# Designing a minibinder for a Cronobacter tail fiber assembly protein

How does a small protein grip a surface where greasy and polar groups sit side by side? The site considered here, on a tail fiber assembly protein from Cronobacter, mixes aromatic rings, methionines and small nonpolar residues with glutamines and charged side chains. A binder has to cover the nonpolar parts without burying polar groups that have no partner.

Target sequence: MKMYFSQATQGFYAEGVSTLPEDAHEIDIAEWQSLVAGQAEGKRIDFTTLPPCLKEREITRDDEIMLAEQKRSLLIDNANTVMNNSQWPGKAALGRLKDTERVSYVMWLNYLDALHAVDISKASDIIWPEKPEV

Starting binder, 71 residues: SNALEEAAERLLNGVIKTDWHRDALKNVYLYYLVMYDMEVEENGASEEERDEAMEEKIEKLREAVKKIEAQ

Here is the predicted structure of the unmutated complex.
């Protein structure tokens, strides 16, 4: 099976799988595999060279926003895990929270509220709420 | 090898949904399709003897690409 690339479409094409564009250039399979592996690791493929090469990917504002959304989601999940593993929601509902537990539970709930209030559009400029101890 | 698997898992789980992610998924799908066909030809195996684990992975990636392209 022969592999091809196109500078015009910035894509790869396999013989017998895809219709080849007019500007298709054959690429060695081992070289193509290295490019795909590099892209999977977060690099970009630069199609302006013959053959294409790997370049560092410039992080866009949209990428930064998405990374911030992932971080907030992770921190929220961690906060809920801490509170649920400590059984604070159930203890609160049954009046079984100790005074020290109630202080900690309030701190984690305030942290969770702060996480929900984060303005994701600030991306890398976000000042993240400080995680409570224990 | 693990980088491609991690990329496929991220795409299938919807962790990253950028244009870069879409292009990377298509390349990962094409990679496994080509590797599968080359394995059959190089090892002399019939199509019926193709690696079932590889076929399952290819099918999952195909469905993921279709979903992304439909959006």
């Amino acid at each position: 099976m022969k592999m091809y690339f196109s500078q015009a479409t910035q894509g790869f094409y396999a013989e017998g799988v895809s219709t080849l564009p007019e500007d298709a250039h054959e690429i060695d399979i081992a070289e193509w595999q290295s490019l795909v592996a590099g892209q999977a690791e977060g690099k970009r493929i630069d199609f302006t060279t013959l053959p294409p090469c790997l370049k560092e990917r410039e992080i866009t504002r949209d990428d930064e926003i998405m990374l911030a959304e992932q971080k907030r989601s992770l921190l929220i999940d961690n906060a809920n895990t801490v509170m649920n593993n400590s059984q604070w929601p159930g203890k609160a509902a049954l009046g079984r929270l100790k005074d020290t537990e109630r202080v900690s539970y309030v701190m984690w709930l305030n942290y969770l509220d702060a996480l929900h209030a984060v303005d994701i559009s600030k991306a890398s400029d976000i000042i993240w709420p400080e995680k409570p101890e224990v | 090898s693990n980088a491609l698997e991690e990329a496929a898992e991220r795409l299938l789980n919807g962790v990253i949904k950028t244009d870069w992610h879409r292009d990377a998924l298509k390349n990962v799908y094409l990679y496994y399709l080509v590797m599968y066909d080359m394995e059959v030809e190089e090892n002399g195996a019939s199509e019926e003897e193709r690696d079932e684990a590889m076929e399952e992975k290819i099918e999952k990636l195909r469905e993921a690409v279709k979903k992304i392209e439909a959006q």

All structures and binding outcomes here come from computer prediction, not from measurement. Each candidate carries mutations in the binder and is compared with the parent sequence, the best design up to that point. The starting binder has no reliably predicted position on the target.

## N27V

Binder N27, in helix 2, has no assignable contacts in the starting design. True or false: N27V would boost predicted affinity for the target.

Result: False; predicted affinity goes down. The candidate also lacks a dependable pose, so contacts cannot explain the decline.

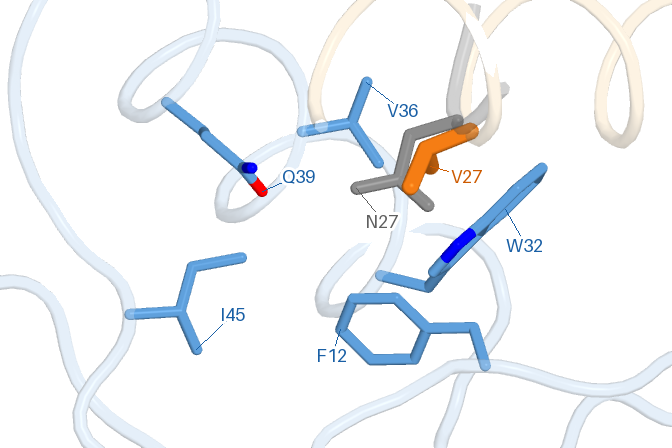
Binder mutation N27V near target F12, W32, V36 and Q39, with the old side chain gray, the new one orange and target residues blue. These views use one predicted model apiece and draw its polar contacts as dashes; some don't hold up in repeat predictions, and the text doesn't count them.

## L30I/Y31A

Binder L30 and Y31, neighbors in helix 2, likewise have no known partners. Is L30I/Y31A better described as a stronger or a weaker predicted binder than the parent sequence?

Result: A weaker one, by prediction, and still not docked convincingly. Losing the tyrosine ring may remove useful surface, but the two mutations cannot be judged separately.

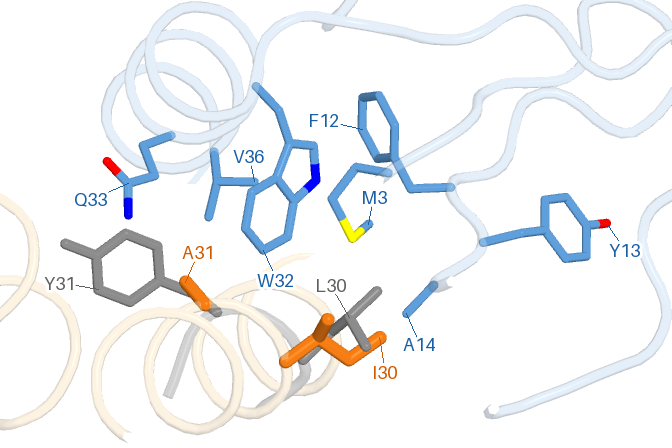
Binder L30I/Y31A near target F12, W32, Q33 and V36.

## K17R/D23E

Binder K17 lies in the loop before helix 2 and D23 within that helix, neither with established contacts. Both mutations preserve charge. Up, down or flat: how does K17R/D23E affect predicted binding?

Result: Up, by a large predicted margin, and a defined pose appears. Binder R17 lies against target M66 and forms a salt bridge with target E69, while binder E23 only grazes target Q39. Arginine offers both a hydrocarbon stem and a broad charged tip, which may help settle the pose, although neither mutation is tested alone. K17R/D23E becomes the parent sequence.

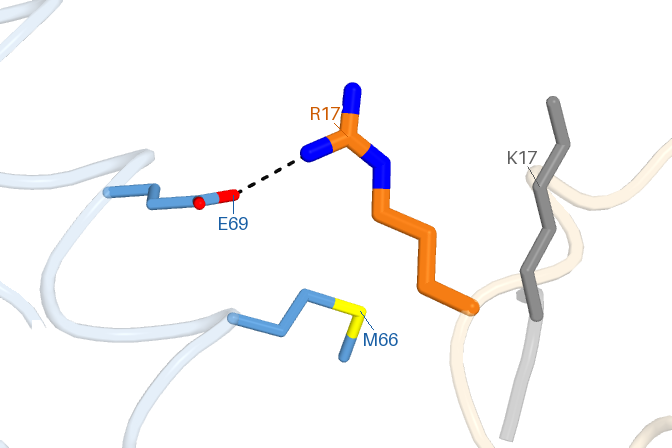
Binder K17R with target M66 and E69.

## V34Y

Binder V34, in helix 2, nestles against target M1, M3 and W32. Is V34Y predicted to bind more strongly than the parent sequence?

Result: No, it is predicted to be weaker, and the pose becomes uncertain. Valine seems to fit this nonpolar spot closely, leaving little room for a tyrosine ring.

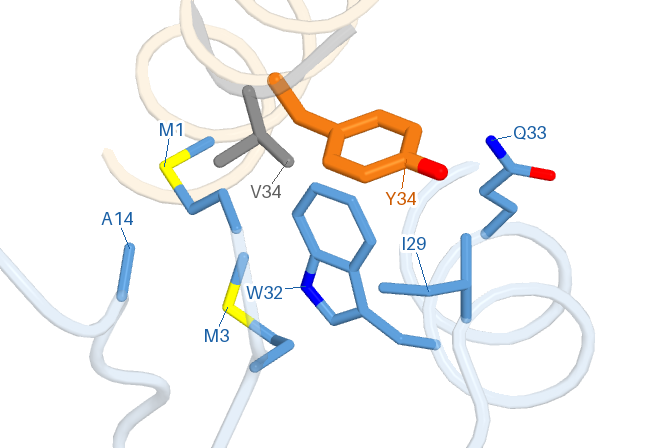
Binder V34Y among target M1, M3, I29 and W32.

## V28A/L30E/Y31F/V34R

Along binder helix 2, V28 brushes target V36 and A40, and L30 rests on target F12 and W32. Binder Y31 covers target W32, Q33 and V36, while V34 meets target M1, M3 and W32. Does V28A/L30E/Y31F/V34R strengthen the modelled hold on the target?

Result: No, modelled binding gets much weaker, with no trustworthy pose. Placing two charges against a largely nonpolar patch is a plausible cause, since charged groups resist giving up their water. No single mutation can be blamed, however.

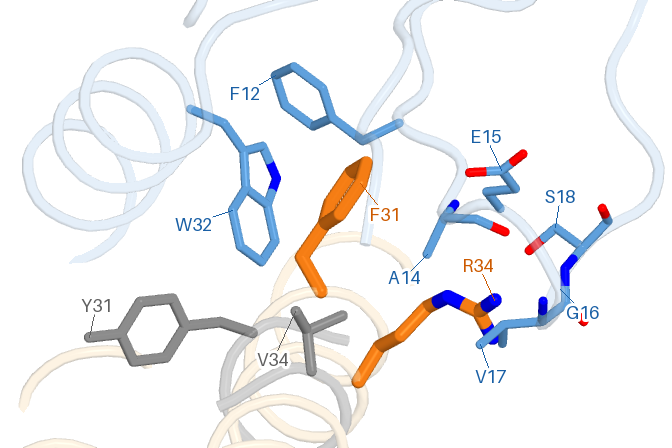
Binder V34R and Y31F, overlaid on the parent's pose, near target F12, A14, V17 and W32.

## W20M/N27L/L30F/Y31F

Binder W20, early in helix 2, lies against target Q39, G42 and R57 and hydrogen-bonds to the backbone of target K43. Binder N27 touches target F12 and V36 and hydrogen-bonds to target Q39. Binder L30 and Y31 flank target W32. What happens to predicted binding with W20M/N27L/L30F/Y31F?

Result: Predicted binding deteriorates sharply, and the binder no longer docks reliably. The candidate gives up two hydrogen-bonding side chains and enlarges position 30, any of which might matter. A greasier surface is not automatically a better fit.

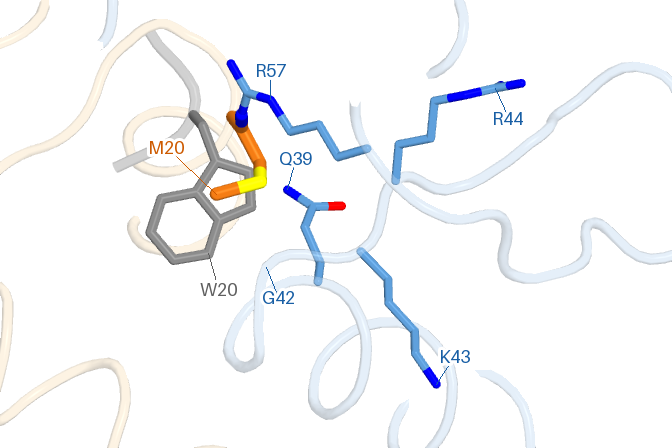
Binder W20M near target Q39, G42, K43 and R57.

## L4K/L11Y/L30F/Y31N

In binder helix 1, L4 contacts target V36 and A37, and L11 contacts target A40. In helix 2, L30 meets target F12 and W32, and Y31 meets target W32, Q33 and V36. True or false: L4K/L11Y/L30F/Y31N would raise computed affinity.

Result: False; computed affinity falls steeply and the pose is lost. Lysine and asparagine bring polar groups to mostly nonpolar contacts, while the new rings may crowd their neighbors. The damage could come from either helix.

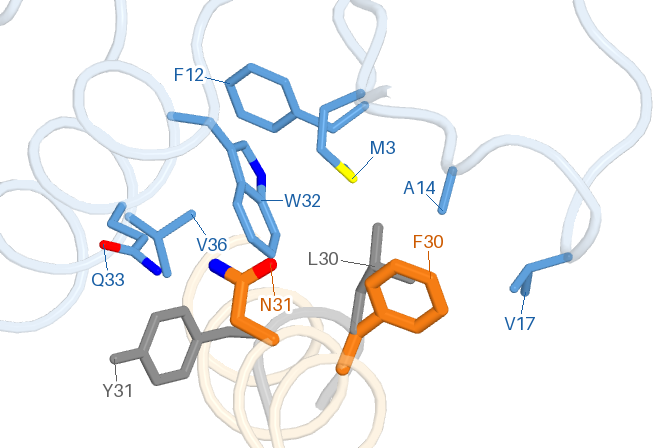
Binder L30F and Y31N, overlaid on the parent's pose, near target F12, W32, Q33 and V36.

## R17W/A24S/N27W/L30F

Binder R17 engages target M66 and E69, and binder A24, in helix 2, touches target Q39. Binder N27 reaches target F12, V36 and Q39, and L30 reaches target F12 and W32. Which better describes R17W/A24S/N27W/L30F, a stronger predicted binder or a weaker one?

Result: A far weaker one in the prediction, without a settled pose. Three large rings may simply not fit. L30F recurs in several sharp declines, which makes it suspect, but it is never tested alone.

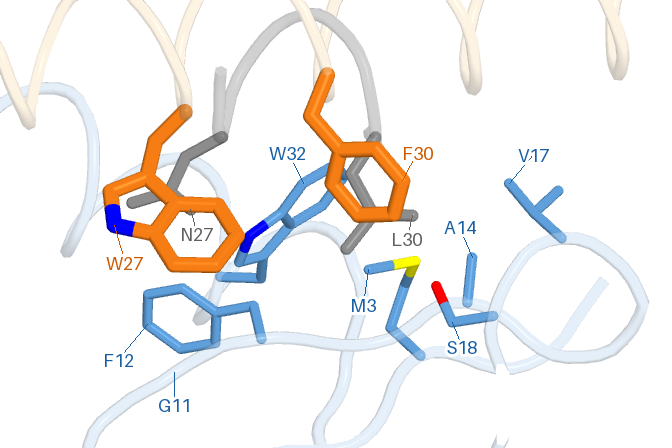
Binder L30F and N27W near target M3, F12, V17 and W32.

## V34I

Binder V34 sits against target M1, M3 and W32, and isoleucine adds just one carbon. Up, down or flat: what does V34I do to predicted binding?

Result: Down, and the predicted drop is large. No dependable pose remains to show why. Together with V34Y, this suggests a tight size limit, even for a chemically similar side chain.

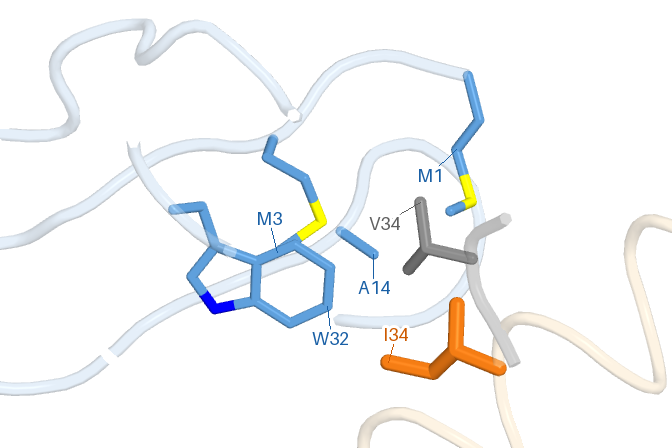
Binder V34I with target M1, M3, A14 and W32.

## A24L

Binder A24 offers only a methyl group to target Q39. Is A24L a stronger predicted binder than the parent sequence?

Result: Yes, it is predicted to be much stronger. Binder L24 reaches both Q39 and A40 of the target, probably filling space that alanine leaves empty. Elsewhere, binder R10, R17 and T18 gain contacts with target Q70, I65 and D62, respectively, while binder L11 leaves target A40. The parent sequence now includes A24L.

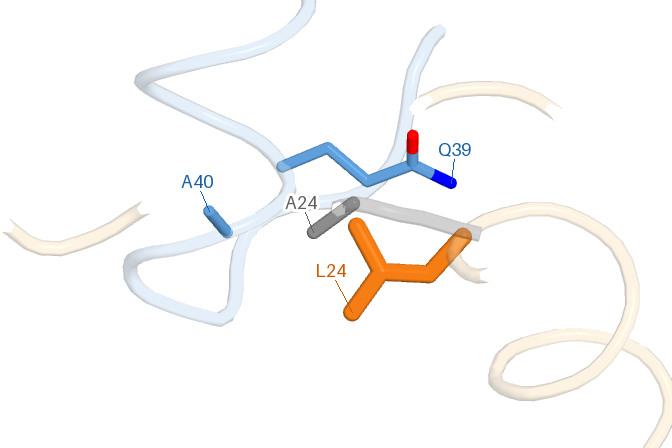
Binder A24L with target Q39 and A40.

## W20F

Binder W20 now contacts target Q39, G42, K43, R44 and R57, and hydrogen-bonds to the K43 backbone. Does W20F tighten the predicted grip?

Result: No, predicted binding stays roughly where it was. Binder F20 loses the hydrogen bond and target R44 but keeps the other contacts, and binder R17 gains packing against target E69. Ring packing apparently matters more here than the hydrogen bond. The parent sequence keeps W20.

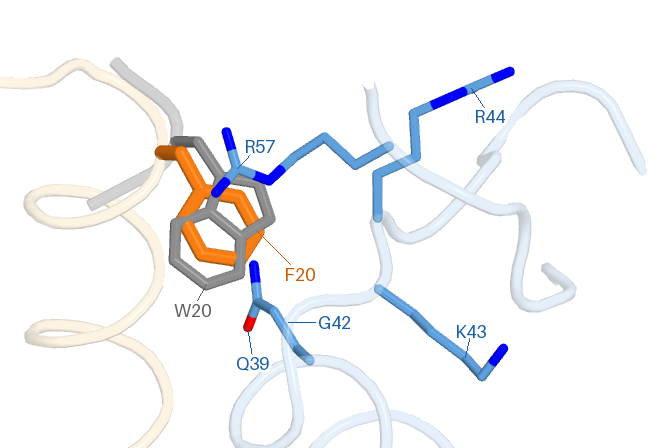
Binder W20F with target Q39, G42, K43, R44 and R57.

## W20F/A45L

Binder W20 occupies the same site between target Q39 and R57, whereas binder A45 is in a loop with no lasting target contact. What happens to computed binding with W20F/A45L?

Result: Computed binding stays about level. Binder F20 again touches target Q39, G42, K43 and R57, and L45 finds no steady partner, which would explain its lack of effect. Neither mutation is kept.

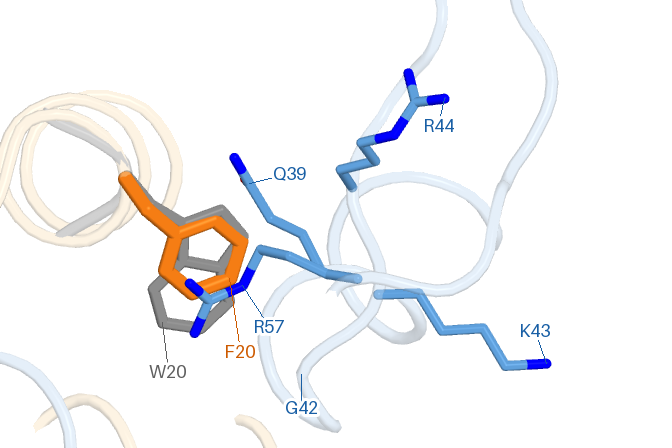
Binder W20F, from W20F/A45L, with target Q39, G42, K43, R44 and R57.

## W20F/H21E/D37L/E48D

Next to binder W20 and its hydrogen bond to target K43, binder H21 hydrogen-bonds to target D63 and leans on target M66. Farther along helix 2, D37 touches target M1, while the binder's loop residue E48 has no regular partner. True or false: W20F/H21E/D37L/E48D would boost predicted affinity.

Result: True, predicted affinity goes up. Binder F20 rests on target Q39, G42 and R57. Binder E21 and the backbone of binder V15 both hydrogen-bond to target Q70. Binder L37 meets target M1, and D48 stays out of contact. The contacts that R10, R17 and T18 gained with A24L disappear.

Leucine should suit a methionine better than aspartate does, and the bonds to Q70 may also help. W20F alone changes little, so the gain probably involves the other mutations, though none is isolated. All four enter the parent sequence.

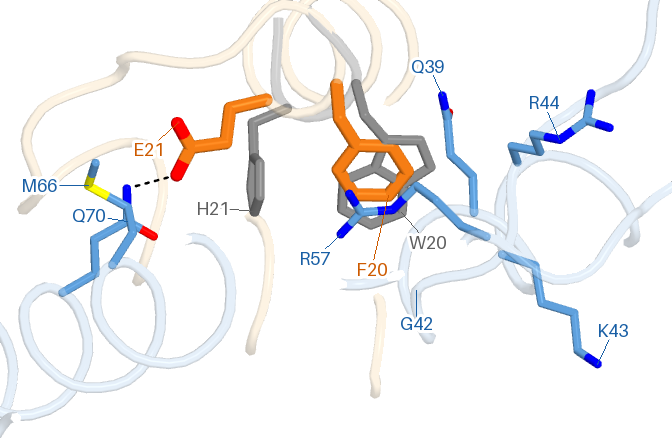
Binder W20F and H21E with target Q39, G42, R57, M66 and Q70.

## L4V

Binder L4, in helix 1, contacts target V36 and A37. Is L4V better described as a stronger or a weaker predicted binder?

Result: Neither; it is predicted to bind about equally. Binder V4 keeps both contacts, so a shorter nonpolar side chain seems sufficient. The hydrogen bonds from binder V15 and E21 to target Q70 vanish, while binder R10 gains one to the backbone of target A40. The parent sequence retains L4.

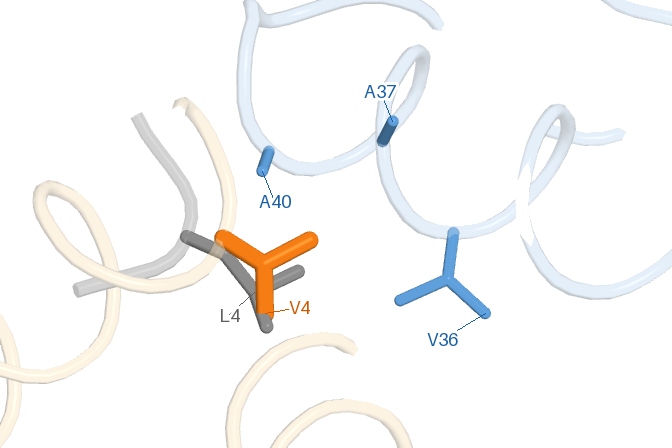
Binder L4V with target V36, A37 and A40.

## L4I/R17K/E21Q/D48E

Binder L4 touches target V36 and A37, and R17 engages target M66 and E69. Binder E21 hydrogen-bonds to target Q70, and D48 has no steady contact. Up, down or flat: how does L4I/R17K/E21Q/D48E affect modelled binding?

Result: Flat, as modelled. Binder I4 keeps leucine's contacts and E48 remains unengaged, but K17 only skims target E69 and Q21 only skims target M66. Binder V15 loses its bond to target Q70, and Y31 loses target V36. The salt bridge and Q70 bonds appear dispensable in this background. These mutations are not carried forward.

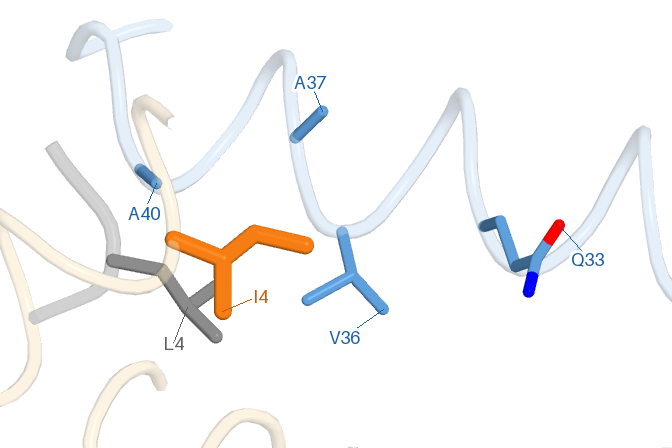
Binder L4I with target Q33, V36, A37 and A40.

## R17H/E21D

Binder R17 contacts target M66 and pairs with target E69, while binder E21 bonds to target Q70. Is R17H/E21D expected to bind more strongly than the parent sequence?

Result: No, expected binding is equivalent. Binder H17 keeps target M66 without the salt bridge, D21 hardly reaches target Q70, and F20 picks up target K43. These polar links may add little because water can satisfy the same groups. The parent sequence stands.

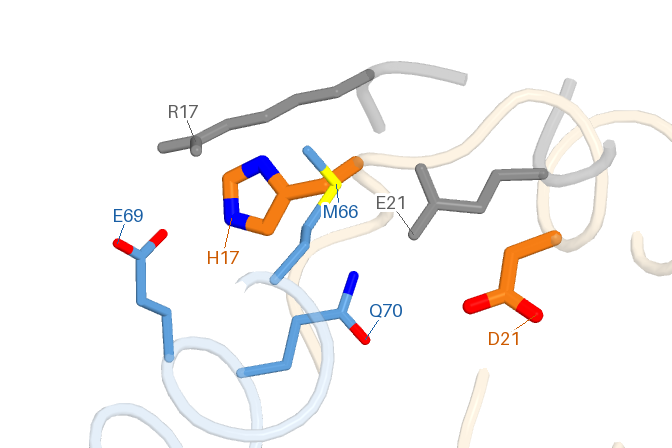
Binder R17H/E21D with target M66, E69 and Q70.

## The best design

The best design carries K17R/W20F/H21E/D23E/A24L/D37L/E48D. It has a confidently modelled interface and is predicted to bind far better than the starting binder.

Final sequence: SNALEEAAERLLNGVIRTDFERELLKNVYLYYLVMYLMEVEENGASEDERDEAMEEKIEKLREAVKKIEAQ

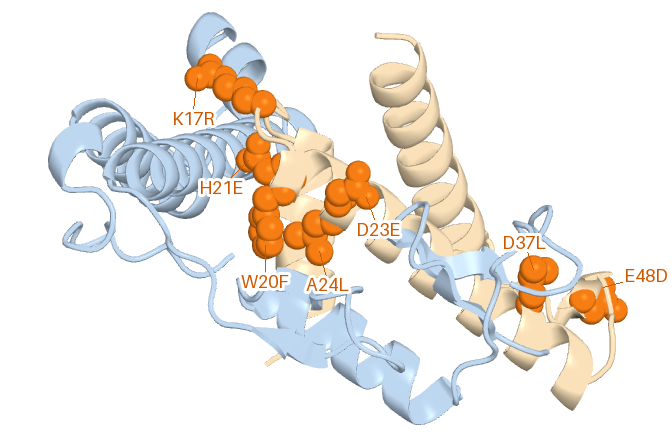
The whole final complex, with the target pale blue, the binder pale orange and side chains that differ from the start shown as orange spheres.

## What this target wants

The predictions favor a closely fitted, mostly nonpolar face on binder helix 2. Leucine at position 24, against target Q39 and A40, gives the clearest single gain. Position 34 favors valine against target M1, M3 and W32. Position 20 accepts either tryptophan or phenylalanine near target Q39, G42 and R57.

Binder N27, L30 and Y31 cover the target's F12, W32 and V36 patch, with N27 also hydrogen-bonding to target Q39. Every candidate that changes them fares worse, though mostly with several mutations at once. Binder M35, L37 and M38 extend this face over target Q33, M1 and I29. In helix 1, position 4 accepts leucine, valine or isoleucine against target V36 and A37.

The polar contacts toward target E69 and Q70 look more forgiving. Binder R17 arrives with the first defined pose, yet positions 17 and 21 later tolerate several polar or charged side chains. The predictions argue against enlarging V34 and, less directly, against adding charges or extra bulk at the nonpolar patch. They show no clear benefit from changing loop positions 45 and 48, which make no steady contact with the target.